Q: The target is a PilT domain-containing protein from Cyanophyceae, with this sequence: MSLLKILSGFEGLAQMLTDYAERVTLVINLLIYVEISIGFHQVEELEAALPADFFRCGLLPYETAFLAGQRFLQYRRRAGVSLSPLSDFYLGAHAVIAEMPLLTRDVNRYRAYFPTVHLLTP

The starting minibinder is: MKKPKIEIYLDLKFDSPEELLNFIGEATAKEIMRRDKKMSKKEREKRAEKIIKIYEKAIKNLLN

A model of the two together, with the target as the first chain:
Amino acid sequence: MSLLKILSGFEGLAQMLTDYAERVTLVINLLIYVEISIGFHQVEELEAALPADFFRCGLLPYETAFLAGQRFLQYRRRAGVSLSPLSDFYLGAHAVIAEMPLLTRDVNRYRAYFPTVHLLTP
Amino acid sequence: MKKPKIEIYLDLKFDSPEELLNFIGEATAKEIMRRDKKMSKKEREKRAEKIIKIYEKAIKNLLN
């Protein structure tokens, strides 16, 4: 029994992606890349784990930073206690600028502060 | 009717790095199996198995 099967609480999510599109490329940023990397001892092993035909590693462009900060400030002022880190607003802003769909389980925040983004939800 | 080819920006909150690795491994393996009409089913199965084993090893590294 593989450990992936034990943790397969996300099994329906992967199926949703296959139902939505004929072909999916996952765009990950440096922060997600860092999180994935901690399971590997060598970069070559990590590179084999992220085949380029299925993944694109995107840089976080500086042009999204101002939009992200503005939306984060609006959120802080309305919500009071911050339940979402600034990095979520960076991802939302990047999705707006790049015109990419965003896969998230936090629909309410993205709809409120990035209404033009196409959200995919599990 | 025809489903698009898309790039999706990933923003899923995971409680642990093991959950992230599990999602990435499963999603990659499933995409390998359904994608690429130019590759035989047997070749896709081999790629998917290799990916799953890579991620299983990585998860074990973190849990031990």

A: Every structure here is a model, and every verdict on binding is a prediction drawn from the modeled interface, not a measurement.

Q: The first mutant combines K5W, I6Q, I8L and Y9N. The binder's Lys5 lies against target Arg23, and Ile6 against Tyr20 and Ala21. On the binder's strand, Ile8 touches target Val24, Leu103 and Leu120, while Tyr9 sits among Val27, Leu91, Met100 and Leu102 and hydrogen-bonds to His94. How does it fare?

A: It ranks about level with the start, which remains the current lead. Trp5 finds no lasting partner and Gln6 keeps only a backbone bond to target Thr25. Leu8 and Asn9 preserve the strand's backbone hydrogen bonds, which may be why so much change is tolerated, though individual effects could be canceling.

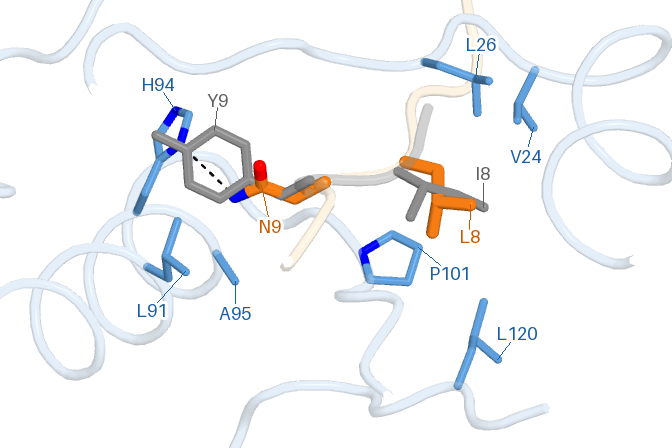
Y9N and I8L near target Val24, Leu91 and His94, with old side chains gray, new ones orange and target residues blue. Dashes in these pictures mark polar contacts in a single prediction; the text counts only contacts that most of the models share.

Q: What about D11Y? The binder's Asp11 hydrogen-bonds to target Tyr110, touches Leu91 and lies near the like-charged Asp88.

A: This is predicted to be tolerated, without a gain. Tyr11 rests against target Leu91 and Leu102 and keeps the backbone bond to Leu103. Relief from charge repulsion may be offset by losing the bond to Tyr110.

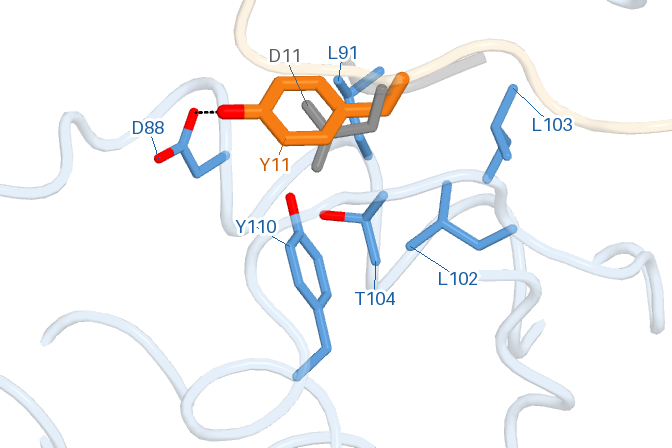
D11Y beside target Asp88, Leu91, Leu102 and Tyr110.

Q: In the binder's second helix, Asn61 hydrogen-bonds to target His41 and the backbone of Gly39. What does N61R do?

A: The ranking hardly moves. Arg61 keeps those bonds and adds a salt bridge to target Glu45, but the binder's Lys57 loses its own bridge to that glutamate. One ion pair seems simply to replace another.

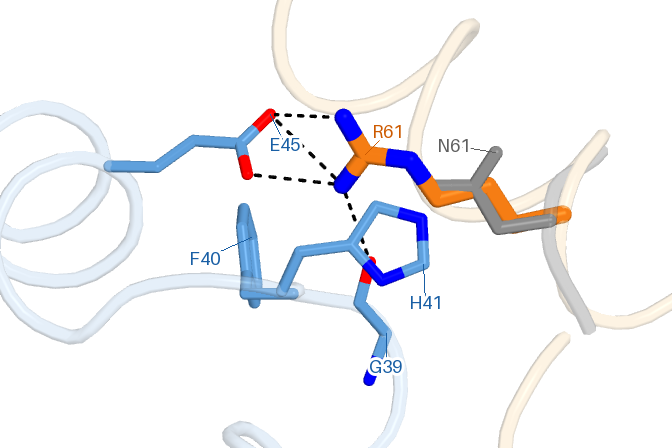
N61R with target Gly39, His41 and Glu45.

Q: E26R reverses a charge in the first helix, where the binder's Glu26 touches target Ala14 and the similarly negative Glu11. What happens?

A: It is predicted to be neutral. Arg26 lies against target Leu7 and forms no salt bridge with Glu11, so the repulsion goes without an attraction taking its place.

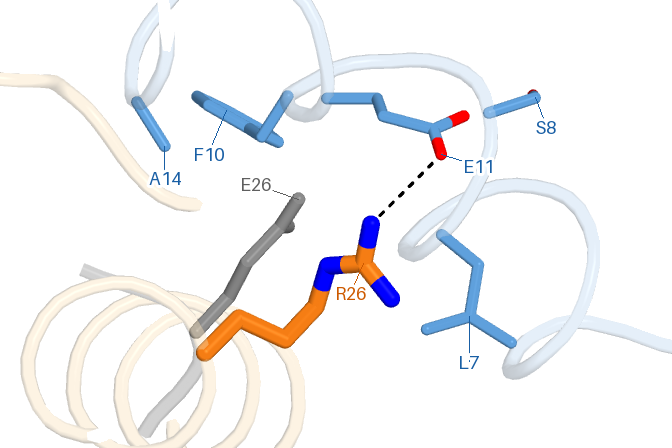
E26R near target Leu7, Glu11 and Ala14.

Q: And L63F? The binder's Leu63 only grazes target Leu3.

A: That ranks about the same too. Phe63 makes no consistent contact with the target, so the position is probably too peripheral for a larger side chain to matter.

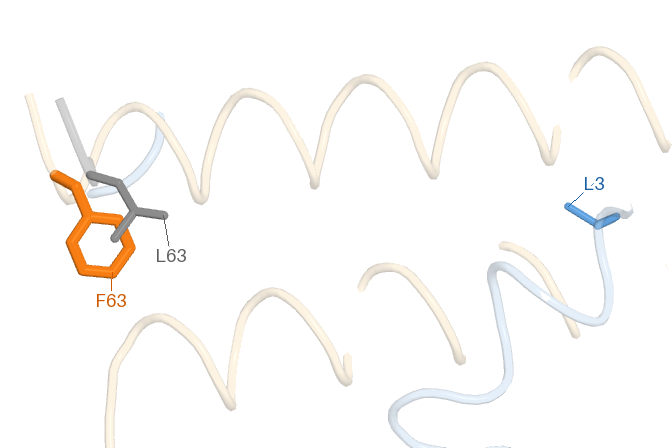
L63F and target Leu3.

Q: I8F puts a ring on the binder's strand, where Ile8 meets target Val24, Leu103 and Leu120. How does it rank?

A: Level with the current lead. Phe8 retains target Val24 and Leu120, trades Leu103 for Leu17 and Pro101, and still pairs with the backbone of Thr25 and Val27. This greasy patch appears to accept several hydrophobic shapes.

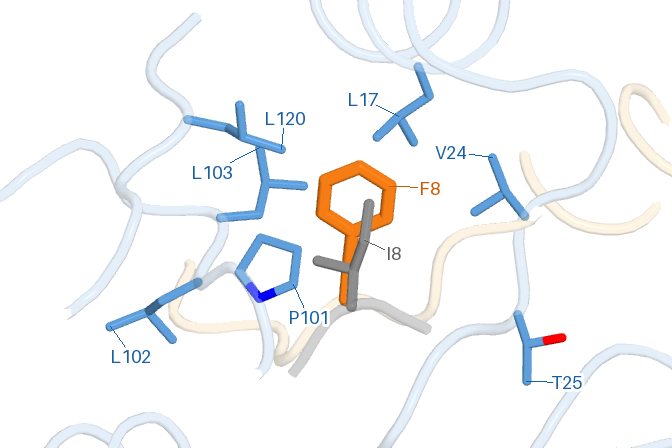
I8F among target Leu17, Val24, Pro101, Leu103 and Leu120.

Q: The binder's Phe14, in the loop after the strand, leans on target Phe10. What comes of F14Y?

A: The added hydroxyl is predicted to be tolerated. Tyr14 leaves target Phe10 and hydrogen-bonds to Glu35, apparently an even exchange of aromatic contact for polar contact.

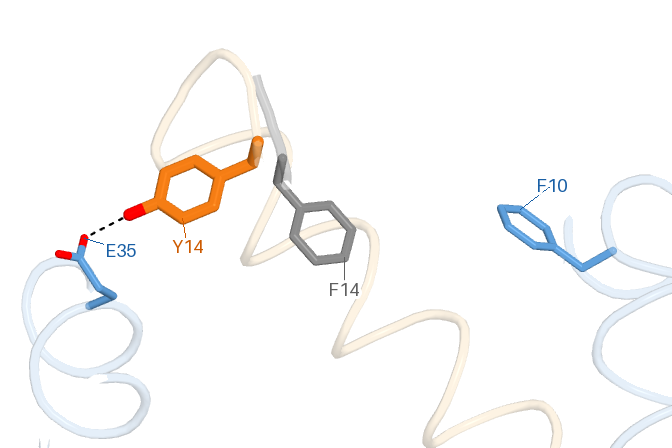
F14Y with target Phe10 and Glu35.

Q: In the same loop, Leu12 touches target Leu13, Leu103 and Thr104. What about L12M?

A: The rank is essentially unchanged, so the start is still the current lead. Met12 keeps those neighbors and also reaches target Phe10 and Arg105, while the binder's Lys13 loses its salt bridge to target Asp88. That loss may cancel the extra reach.

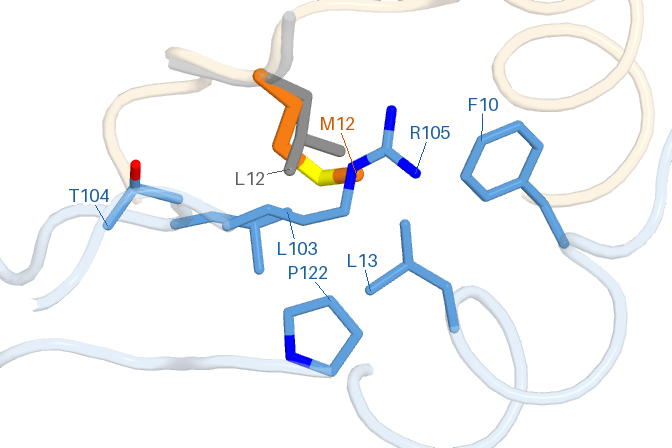
L12M among target Phe10, Leu13, Leu103, Thr104 and Arg105.

Q: In the first helix, the binder's Glu31 touches target Phe54 and hydrogen-bonds to the backbone of Val24. How does E31I do?

A: It ranks higher and becomes the current lead. Ile31 gives up the hydrogen bond and nestles against target Ala21, Leu26 and Phe54. These surroundings are largely nonpolar, so a hydrocarbon likely suits them better than a carboxylate, which is costly to strip of water.

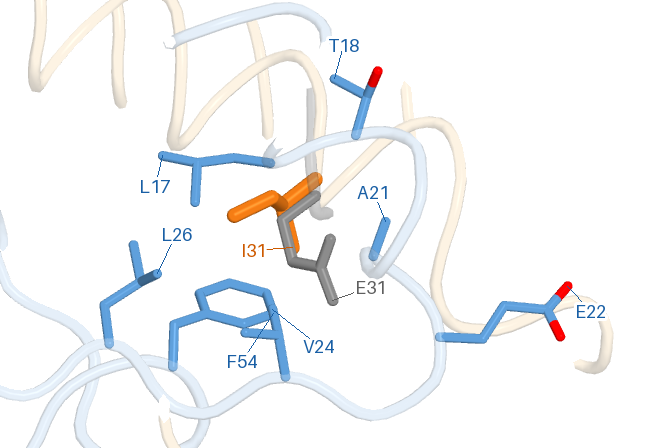
E31I with target Ala21, Val24, Leu26 and Phe54.

Q: With Ile31 in place, the binder's Glu26 is modeled hydrogen-bonding to target Ser2 and touching Ile6. What does E26K change?

A: Very little: it is predicted to be neutral and is not kept. Lys26 just brushes target Leu4 and Ile6. Together with the arginine result, this suggests that charge matters little at this position.

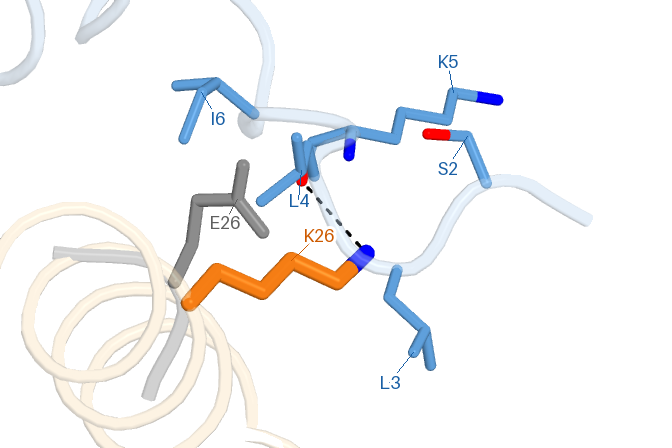
E26K near target Ser2, Leu4 and Ile6.

Q: Next is Y9L. The binder's Tyr9 hydrogen-bonds to target His94 in a pocket also lined by Val27, Asn29, Leu91, Ala95, Met100 and Leu102. What is the outcome?

A: The mutation is predicted to be advantageous and joins Ile31 in the current lead. Leu9 loses the bond to target His94 and the contact with Asn29, but keeps the nonpolar lining and the backbone bonds to Pro101 and Leu103. The pocket probably prefers a compact aliphatic group to a bulky ring with a polar tip.

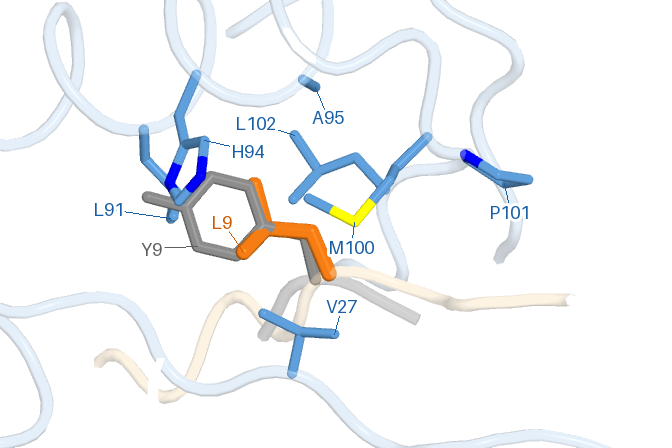
Y9L amid target Val27, Leu91, His94, Ala95, Met100 and Leu102.

Q: What about F14P, with the binder's Phe14 still resting on target Phe10?

A: It ranks lower and is dropped. Pro14 also touches target Phe10, so that contact alone doesn't explain the result. Elsewhere, the binder's Leu10 loses touch with target Leu17. Since tyrosine is tolerated here, proline may be too small, or may force the loop into a less suitable shape.

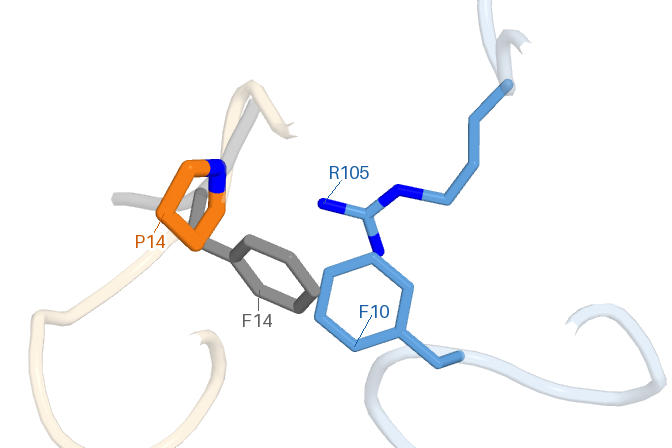
F14P beside target Phe10 and Arg105.

Q: R35A shortens a side chain at the end of the first helix. The binder's Arg35 touches target Glu22 and Phe54 and hydrogen-bonds to the backbone of Asp53. How does that go?

A: The mutant ranks higher, and Ala35 is carried forward. It still touches target Glu22 and Phe54 but loses the hydrogen bond, so the contacts offer no clear explanation. Perhaps a small, helix-friendly residue fits here more easily than a long, flexible, charged one.

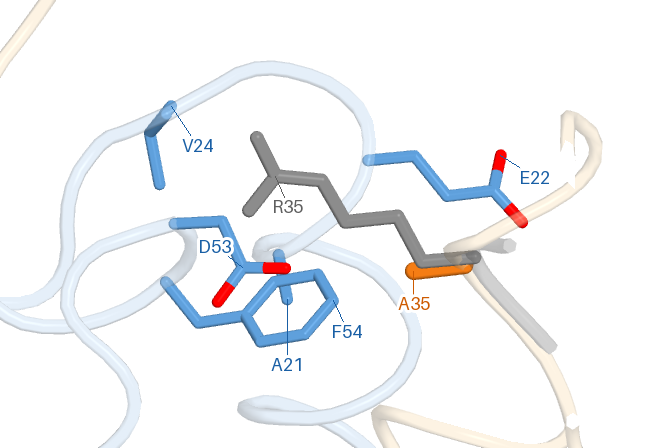
R35A with target Glu22, Asp53 and Phe54.

Q: In the second helix, the binder's Ile54 contacts target Phe40 and Ala49. What does I54L do?

A: It is predicted to be tolerated, and the current lead stands. Leu54 holds on to target Ala49 and swaps Phe40 for Ala48, seemingly one nonpolar contact for another of similar worth.

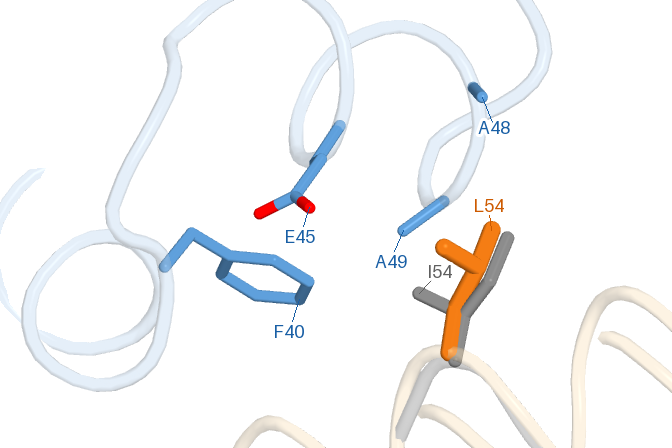
I54L near target Phe40, Ala48 and Ala49.

Q: Another mutant combines P4K, I24L, K30R and I52R. The binder's Pro4 has no stable target contact, Ile24 touches target Phe55, Lys30 skims Ile6 and Thr18, and Ile52 meets Leu4. Where does it rank?

A: Higher, so all four mutations enter the current lead. Leu24 reaches target Ile36 and Leu50 as well as Phe55, Arg30 forms a salt bridge with Glu11, and Arg52 lies along Ser2 and Leu4. Lys4 has no regular partner. Fuller hydrophobic packing and the new ion pair are plausible reasons, but no single mutation can be credited.

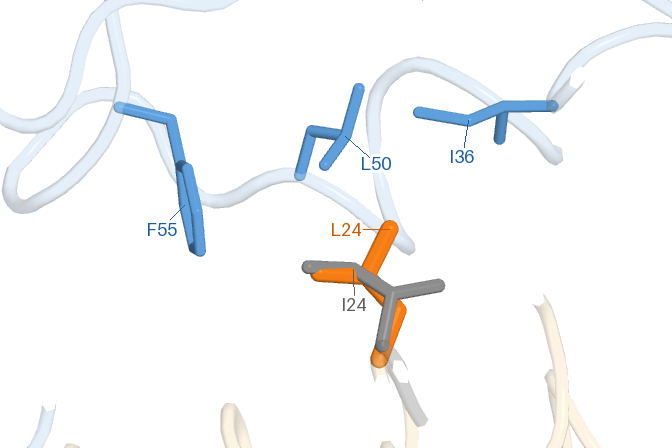
I24L with target Ile36, Leu50 and Phe55.

Q: The binder's Ile31 now sits against target Leu17, Ala21 and Phe54. What happens with its isomer, in I31L?

A: That is predicted to be damaging, so isoleucine stays. Leu31 keeps target Ala21 and Phe54 but leaves Leu17 for Thr18 and Phe55. With both glutamate and leucine ranking below isoleucine, the site seems to select for shape as well as hydrophobicity.

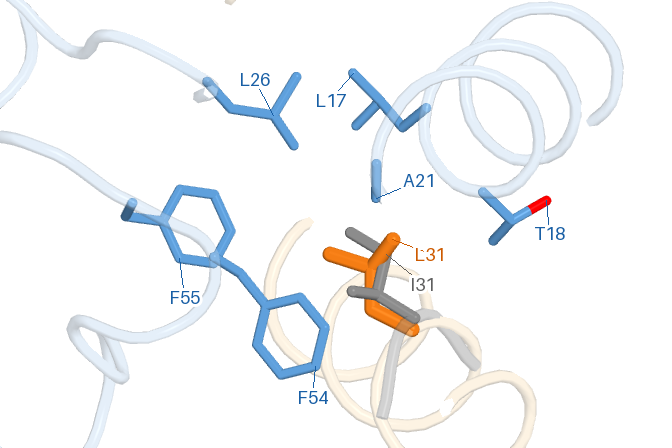
I31L among target Leu17, Thr18, Ala21, Phe54 and Phe55.

Q: And L9Y, which restores tyrosine where the binder's Leu9 contacts target Val27, Leu91, His94, Ala95, Met100 and Leu102?

A: It ranks lower, and leucine is retained. Tyr9 keeps those contacts, adds target Ile28 and hydrogen-bonds to Asn29 and His94. Those bonds apparently fail to repay the cost of accommodating the ring and burying its hydroxyl, in agreement with the earlier comparison.

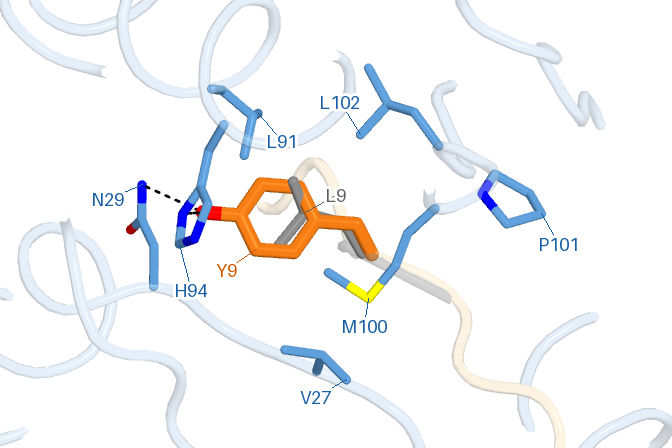
L9Y with target Val27, Asn29, Leu91, His94 and Leu102.

Q: Which design comes out best overall?

A: The one carrying P4K, Y9L, I24L, K30R, E31I, R35A and I52R. It ranks far higher than the start, and its interface is predicted with confidence. Its sequence is: MKKKKIEILLDLKFDSPEELLNFLGEATARIIMRADKKMSKKEREKRAEKIRKIYEKAIKNLLN

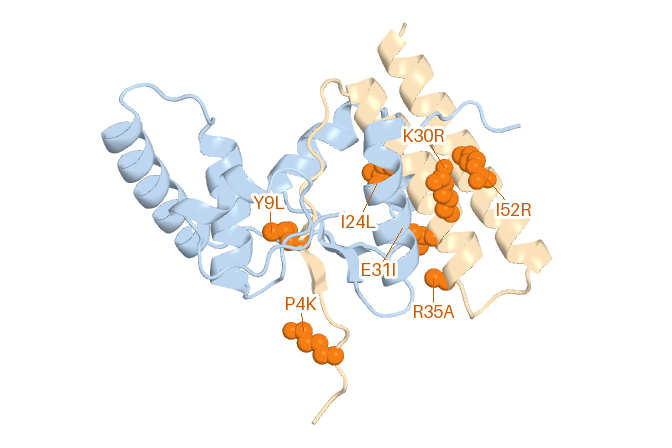
The whole final complex, with the target pale blue, the binder pale orange and side chains that differ from the start as orange spheres.

Q: So what does this target want from a binder?

A: The predictions favor a strand, around binder positions 6 to 11, that makes backbone hydrogen bonds to target Thr25 and Val27 on one side and Pro101 and Leu103 on the other. Position 8 accepts different hydrophobic residues, while position 9 does best with leucine in the pocket by target Leu91 and His94.

On the binder's first helix, they favor isoleucine at 31 against target Leu17, Ala21 and Phe54, and alanine over arginine at 35. Leu24, facing target Ile36, Leu50 and Phe55, and Arg30, pairing with Glu11, are supported only as part of a group. The second helix covers target Phe40, Ala48 and Ala49, with either isoleucine or leucine at 54.

The predictions argue against glutamate or leucine at binder position 31, tyrosine at 9, and proline at 14, where either aromatic residue tested serves. Changes at 26, 61 and 63 bring no predicted gain. Across these mutants, a well-fitting nonpolar side chain tends to count for more than an extra hydrogen bond.